Biochemist: The target is nitrate reductase from Methylobacterium.

Target sequence: MAFVTLKDWRRRLAANAPHSAALKARLTPMLELGPNDCLSVSEISCGDPDCSDIETVVLVMRAGEQSRAVHIFRALREVDDADLAAACAEERQRRSAQLP

Starting minibinder: MNIFEEAIKFIKDKFGVNFEIEPDDDSEDNYVEYDPEKGYLLLYITITDKNGKEKKIAFSFDFDLLSQ

Computed backbone of the complex, before any changes:
Amino acid sequence: MAFVTLKDWRRRLAANAPHSAALKARLTPMLELGPNDCLSVSEISCGDPDCSDIETVVLVMRAGEQSRAVHIFRALREVDDADLAAACAEERQRRSAQLP
Amino acid sequence: MNIFEEAIKFIKDKFGVNFEIEPDDDSEDNYVEYDPEKGYLLLYITITDKNGKEKKIAFSFDFDLLSQ
């Protein structure tokens, strides 16, 4: 099984845009993010036989804080409500541990 | 806050590896497409894990620019 091509990966990014936007719109109020904060919803794939699945990464960039990446073990289009709730819970827990 | 550096940090942390790559990298092994005005970052790179095994990584970021 060949690893995804650059051409196909670029096409996937474009096709995911509305799904990514929808997830960001849902996550923004769940994490109580404001206008000075930034949120990224991303996909990662690796060509290792041990690591062939596509996974979703949520990067939470709150103003004045170190950024945190929350990992969802599903492709972006397959992320469901339980995945989002768990990601938000993880972000809240990690944020609490990092604040002075 | 630099989204490119955050993406690289994530990959280094996830795979336990160290590597060097630049935002304008366009080589046979490492391709980077970074456009902060359009709100995306695309990485198509090769890393070497701690066992010396090469891995291809495809990673993409889609993020909104904050209000200026």

Structural biologist: All structures and binding effects here are computed predictions, not measurements.

Biochemist: Does p.Ala7Ser in the binder do anything to binding at all?

Structural biologist: Not really, it's predicted to be neutral. Neither alanine nor serine keeps a steady contact with the target from this spot in the first helix. The starting design remains our reference, the best so far.

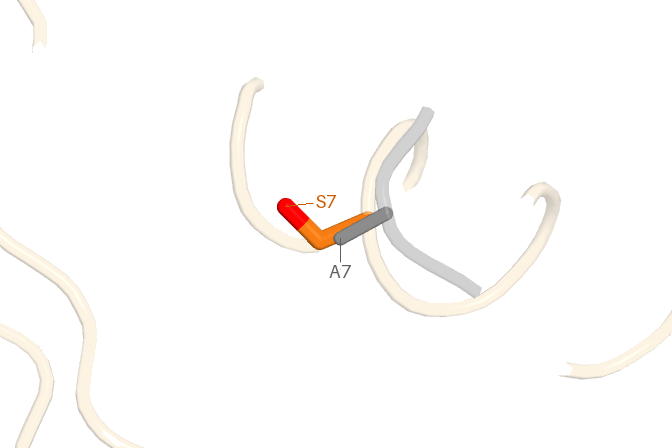
Close-up of p.Ala7Ser, old side chain gray and new orange; target residues, blue in other close-ups, are too distant to draw. Here and below, any dashes link polar atoms that lie close in one sampled model; the discussion ignores those that don't recur across predictions.

Biochemist: Can you tell me whether p.Lys56His improves affinity?

Structural biologist: No, predicted affinity is steady. In the binder's third strand, histidine, like lysine, rests against target Phe3 and makes a backbone hydrogen bond with target Gly47, which may be why little changes.

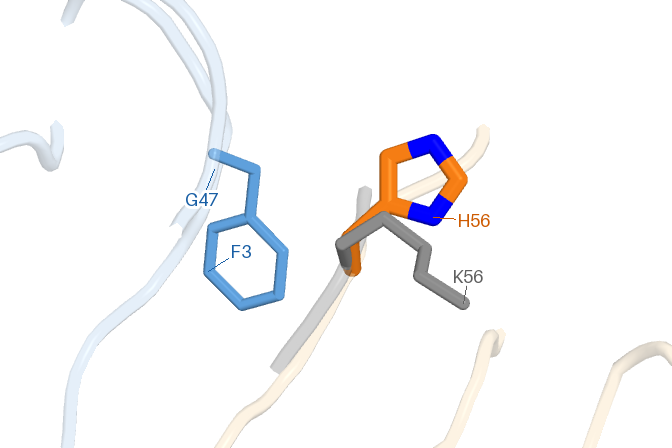
The p.Lys56His site with target Phe3 and Gly47.

Biochemist: Is the p.Ile3Leu variant an improvement over the reference?

Structural biologist: No, it's modelled as on par. This first-helix position loses its contact with target Met61, while binder Leu66 picks up target Leu33, among other shifts. The isoleucine's contact seems dispensable or offset.

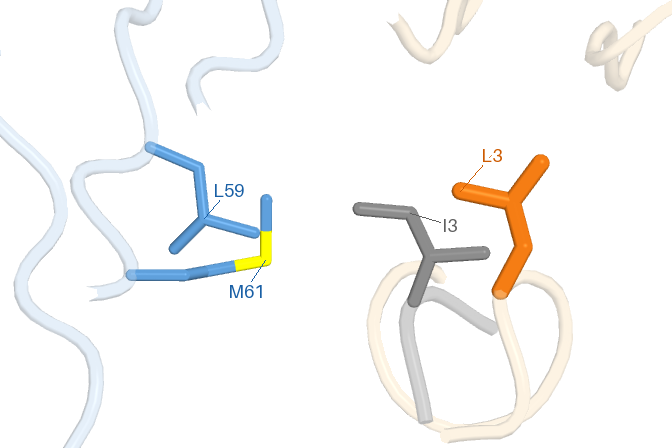
The p.Ile3Leu site with target Leu59 and Met61.

Biochemist: Categorise p.Ala58Lys: affinity-enhancing, affinity-reducing or affinity-neutral.

Structural biologist: Affinity-reducing, by prediction. Binder Ala58, in the third strand, nestles against target Phe3 and Trp9 while its backbone pairs with target Ser45. Lysine may be too long to fit, though the variant can't be placed reliably enough to tell.

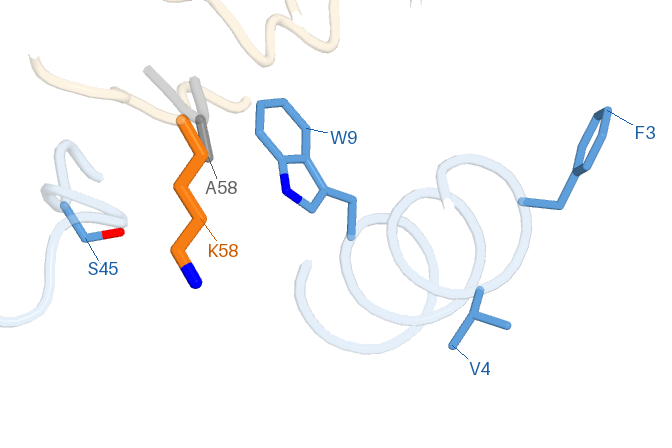
The p.Ala58Lys site with target Phe3, Val4, Trp9 and Ser45.

Biochemist: I only have budget for variants that improve binding. Does p.Glu6Tyr qualify?

Structural biologist: It doesn't; predicted binding is flat. The first-helix glutamate only grazes target Leu59 and Ser67. Tyrosine sits more fully against that leucine, but binder Met1 loses target Met61, perhaps cancelling the gain.

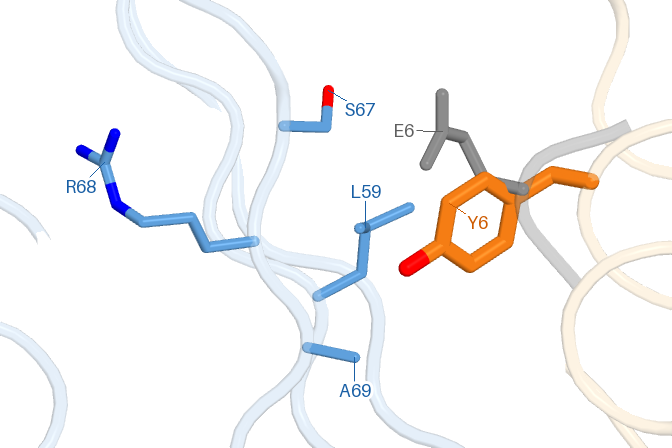
The p.Glu6Tyr site with target Leu59, Ser67, Arg68 and Ala69.

Biochemist: Does p.Ala58Arg do anything to binding?

Structural biologist: Yes, it's expected to weaken it. As with lysine, no trustworthy bound arrangement emerges. I infer that a long, charged side chain suits the space beside target Phe3 and Trp9 less well than alanine's methyl group.

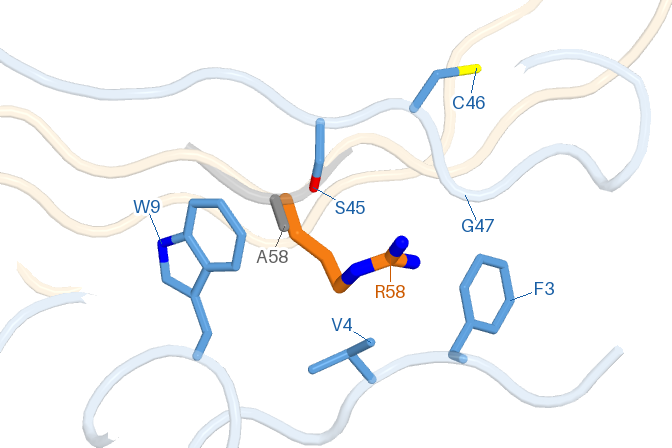
The p.Ala58Arg site with target Phe3, Val4, Trp9, Ser45, Cys46 and Gly47.

Biochemist: Tell me whether p.Lys38Glu improves affinity.

Structural biologist: No, computed affinity holds steady. This binder loop position has no lasting contact with the target in either form, so the reversed charge probably has little to act on.

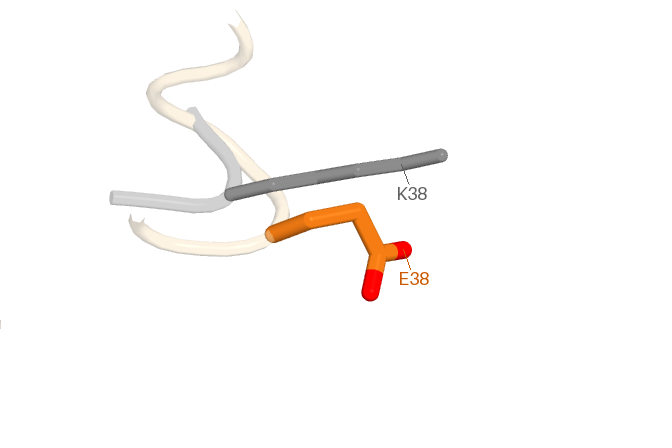
The p.Lys38Glu site, with no target residue near enough to draw.

Biochemist: Is p.Lys53Glu an improvement over the reference?

Structural biologist: No, it's predicted to be on par. The third-strand lysine's salt bridge to target Asp48 disappears, and binder Asp62 loses its contacts with target Ser20 and Val41. Apparently none of these is essential.

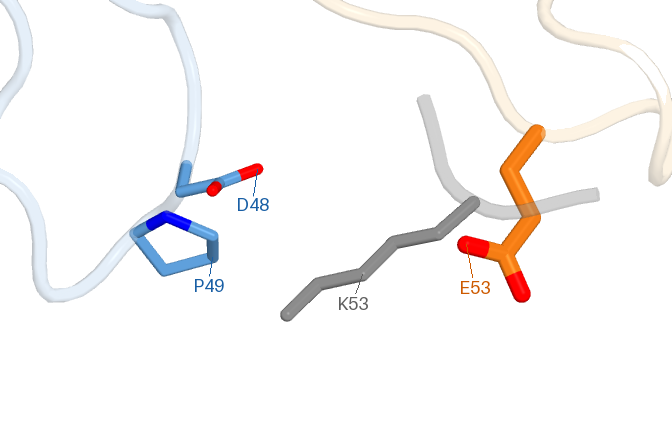
The p.Lys53Glu site with target Asp48 and Pro49.

Biochemist: How would you categorise p.Asp62Ser?

Structural biologist: Affinity-neutral in the model. The third-strand aspartate hydrogen-bonds to target Ser20, forms a salt bridge with target Lys24 and pairs backbones with target Val41. Serine has just a backbone hydrogen bond to target Ser40. The contacts don't explain why that trade costs so little.

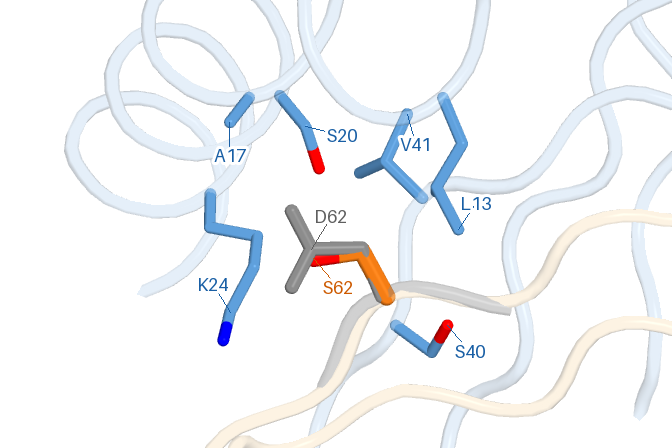
The p.Asp62Ser site with target residues including Ser20, Lys24, Ser40 and Val41.

Biochemist: Does p.Tyr44Ala qualify for my budget?

Structural biologist: It doesn't; predicted binding goes down. Binder Tyr44, in the second strand, lies against target Phe3, Thr5 and Leu6 and hydrogen-bonds to the backbone of target Val4. Losing the ring and hydroxyl probably removes an anchor, although the variant's placement is uncertain.

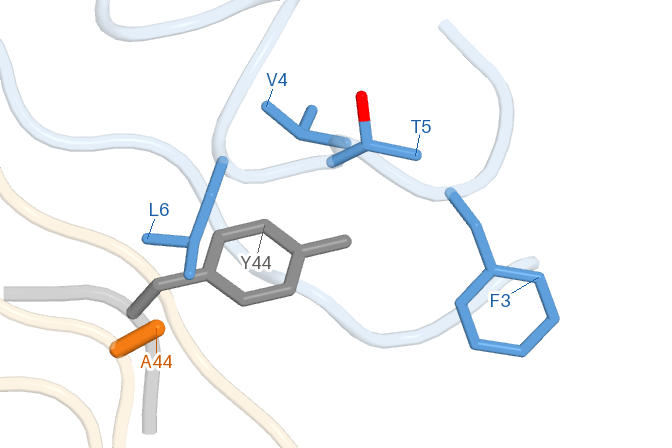
The p.Tyr44Ala site with target Phe3, Val4, Thr5 and Leu6.

Biochemist: Does p.Leu66His affect binding at all?

Structural biologist: Not really, it's modelled as neutral. This leucine, near the binder's C-terminus, merely brushes target Pro35, and histidine finds no stable partner. There seems little to lose.

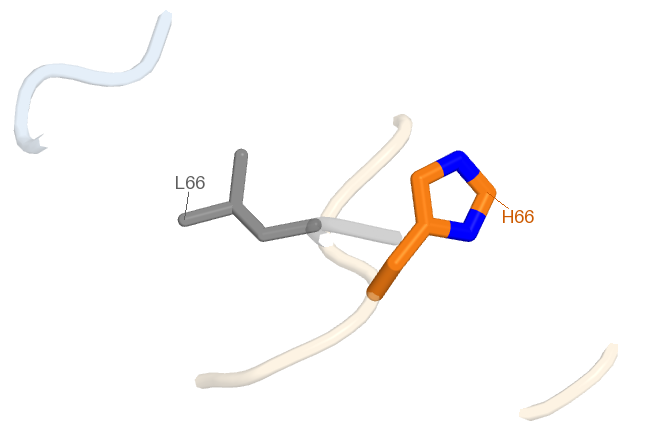
The p.Leu66His site, old binder overlaid on the new pose, with no target residue near enough to draw.

Biochemist: Can you say whether p.Phe4Ile improves affinity?

Structural biologist: No, predicted affinity is steady. Neither residue consistently engages the target from the first helix, and contact shifts at binder Met1 and Asp62 seem to matter little. The reference is still the starting design.

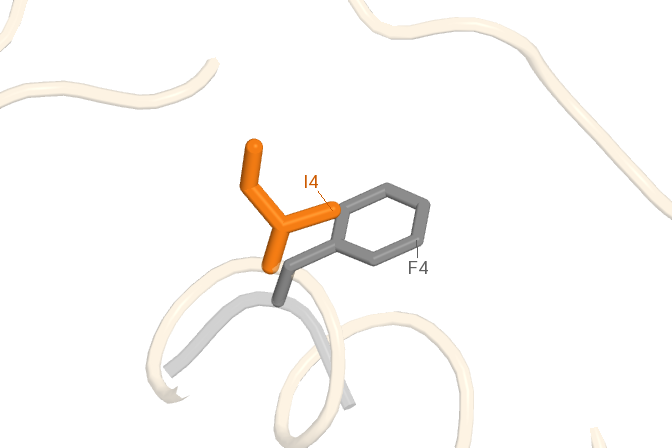
The p.Phe4Ile site, with no target residue within drawing range.

Biochemist: Is p.Phe59Ala an improvement over the reference?

Structural biologist: Yes, a predicted improvement. The third-strand phenylalanine lies across target Ser42, Glu43 and Ile44. Alanine gives that up, but its backbone hydrogen-bonds to target Trp9. Meanwhile, binder Phe10 gains target Leu59 and binder Ile57 loses target Ile44.

Removing the bulky ring may let the strand settle better. The hydrogen bond alone is an unlikely explanation, since it also appears in the neutral p.Ala7Ser variant. We carry p.Phe59Ala forward in the new reference.

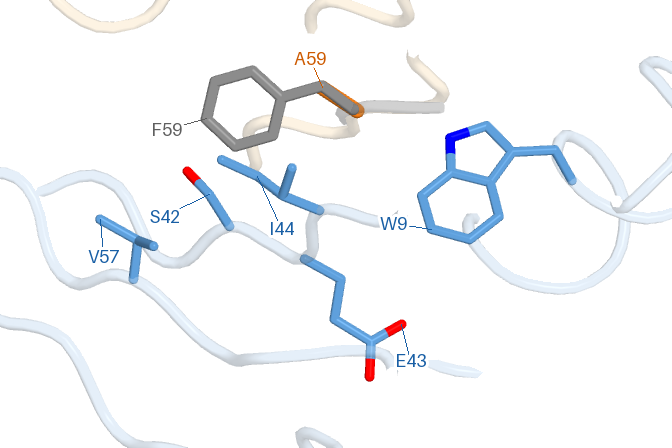
The p.Phe59Ala site with target Trp9, Ser42, Glu43, Ile44 and Val57.

Biochemist: Categorise p.Tyr44Leu: enhancing, reducing or neutral.

Structural biologist: Affinity-reducing, as computed. Leucine still touches target Thr5 and Leu6, but loses target Phe3 and Val4, including the hydrogen bond. Together with the alanine variant, that suggests a hydrophobic side chain isn't enough: tyrosine's broad ring, its hydroxyl or both seem to matter.

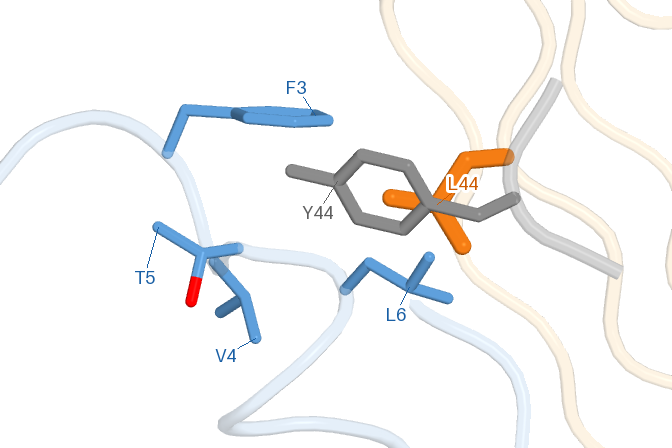
The p.Tyr44Leu site with target Phe3, Val4, Thr5 and Leu6.

Biochemist: Does p.Ala58Tyr earn a place in my budget?

Structural biologist: It doesn't; predicted binding falls sharply. The new tyrosine touches target Val4, Trp9, Ser45 and Gly47 and hydrogen-bonds to that valine's backbone. But binder Tyr44 loses its own bond to the valine and its contact with target Thr5. The new ring may compete with that anchor, and crowding would fit the lysine and arginine results too.

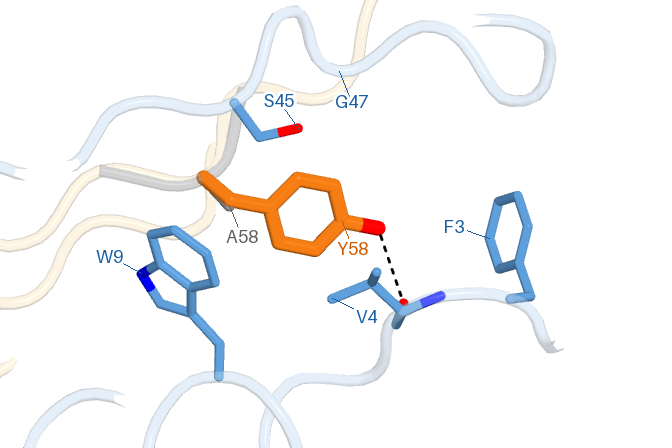
The p.Ala58Tyr site with target Phe3, Val4, Trp9, Ser45 and Gly47.

Biochemist: Does p.Leu66Lys do anything to binding?

Structural biologist: Not really, the prediction is neutral. In this reference, binder Leu66 has no persistent partner, and lysine only skims target Pro35, which offers no opposite charge.

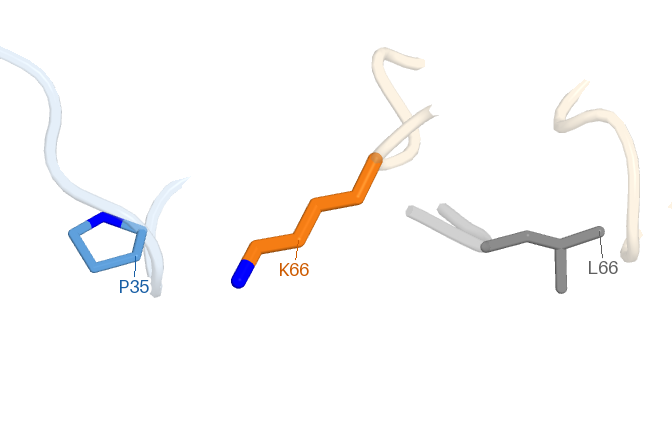
The p.Leu66Lys site with target Pro35, old binder overlaid on the new pose.

Biochemist: Tell me whether p.Ile45Leu improves affinity.

Structural biologist: No, modelled affinity is steady. Neither side chain holds onto the target from this second-strand position. The salt bridge from binder Lys53 to target Asp48 drops out, again at no evident cost.

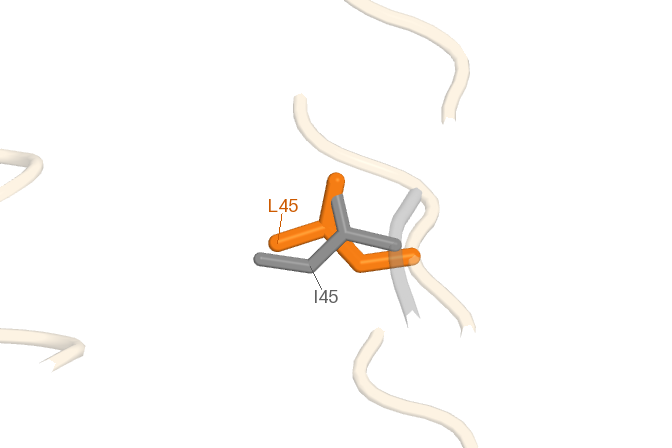
The p.Ile45Leu site, with no target residue near enough to draw.

Biochemist: Is p.Asp64Val an improvement over the reference?

Structural biologist: Yes, a large predicted improvement. The aspartate, late in the third strand, hardly reaches target Lys24, Cys38 and Leu39. Valine rests against that lysine and forms a backbone hydrogen bond with that leucine. Binder Phe63, Leu65 and Leu66 also gain contacts with target Cys38, Asn36 and Thr28, respectively, though some contacts with target Leu59 and Met61 are lost.

Valine favors strand geometry far more than aspartate does, so it plausibly extends the pairing along the target's strand. This mutation joins p.Phe59Ala in the reference.

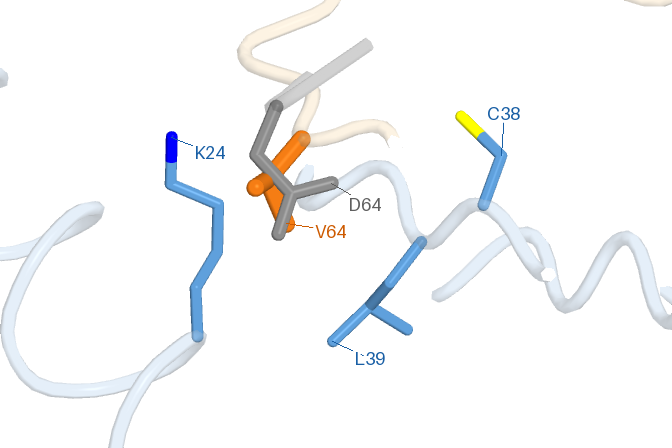
The p.Asp64Val site with target Lys24, Cys38 and Leu39.

Biochemist: How would you categorise p.Phe61Lys?

Structural biologist: Strongly affinity-reducing, by prediction. The third-strand phenylalanine contacts target Ser42. Lysine keeps that and adds target Ser40, with other gains nearby, but binder Met1 and Ile3 lose target Cys38, and the methionine also loses target Met61. A charge may be poorly accommodated here, or the ring may support the binder's N-terminus. The contacts don't settle which.

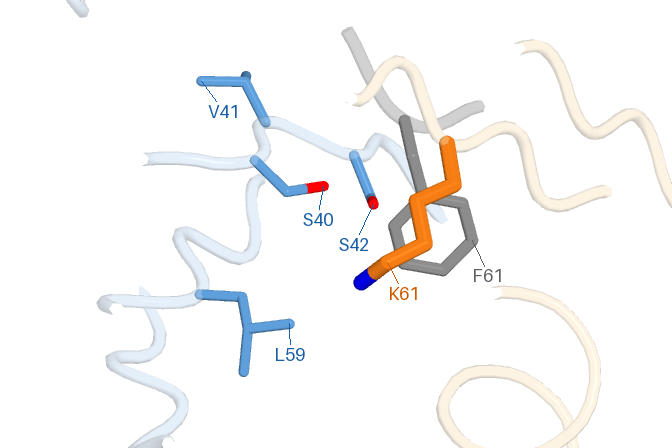
The p.Phe61Lys site with target Ser40, Val41, Ser42 and Leu59.

Biochemist: Which design comes out best overall?

Structural biologist: The one carrying p.Phe59Ala and p.Asp64Val. It is predicted to bind far better than the starting design, with a confidently modelled interface.

Final sequence: MNIFEEAIKFIKDKFGVNFEIEPDDDSEDNYVEYDPEKGYLLLYITITDKNGKEKKIAASFDFVLLSQ

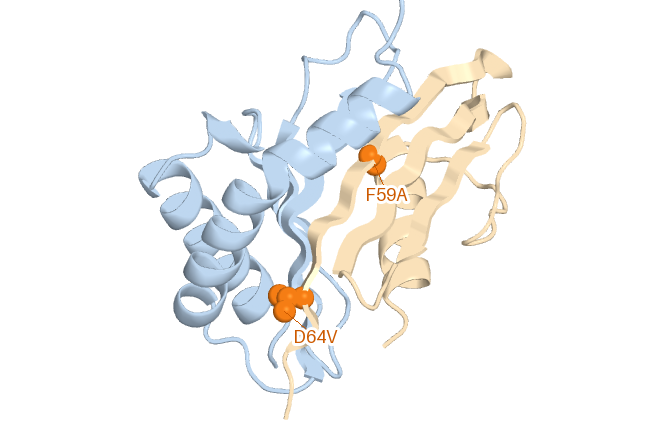
The whole final complex, target pale blue and binder pale orange, with the side chains changed by p.Phe59Ala and p.Asp64Val as orange spheres.

Biochemist: So what does this target want from a binder?

Structural biologist: The predictions favor a long strand pairing, with the backbones of binder residues 56, 58, 60, 62, 64 and 66 bonded along the target stretch from Gly47 back to Asn36. On that binder strand, they favor small alanines at 58 and 59, phenylalanine over lysine at 61 and strand-forming valine at 64.

They also favor binder Tyr44, whose ring and hydrogen bond engage target Phe3 through Leu6. Binder Leu42 meets target Trp9, Arg10 and Leu13, and binder Phe10 and Phe15 cover target Ile44, though no variant tests those side chains.

By these predictions, avoid bulky or long, charged residues at binder position 58, smaller aliphatic replacements at 44 and lysine at 61. The salt bridges from binder Lys53 and Asp62 each look dispensable, and extra contacts are no guarantee of a gain when they displace existing ones.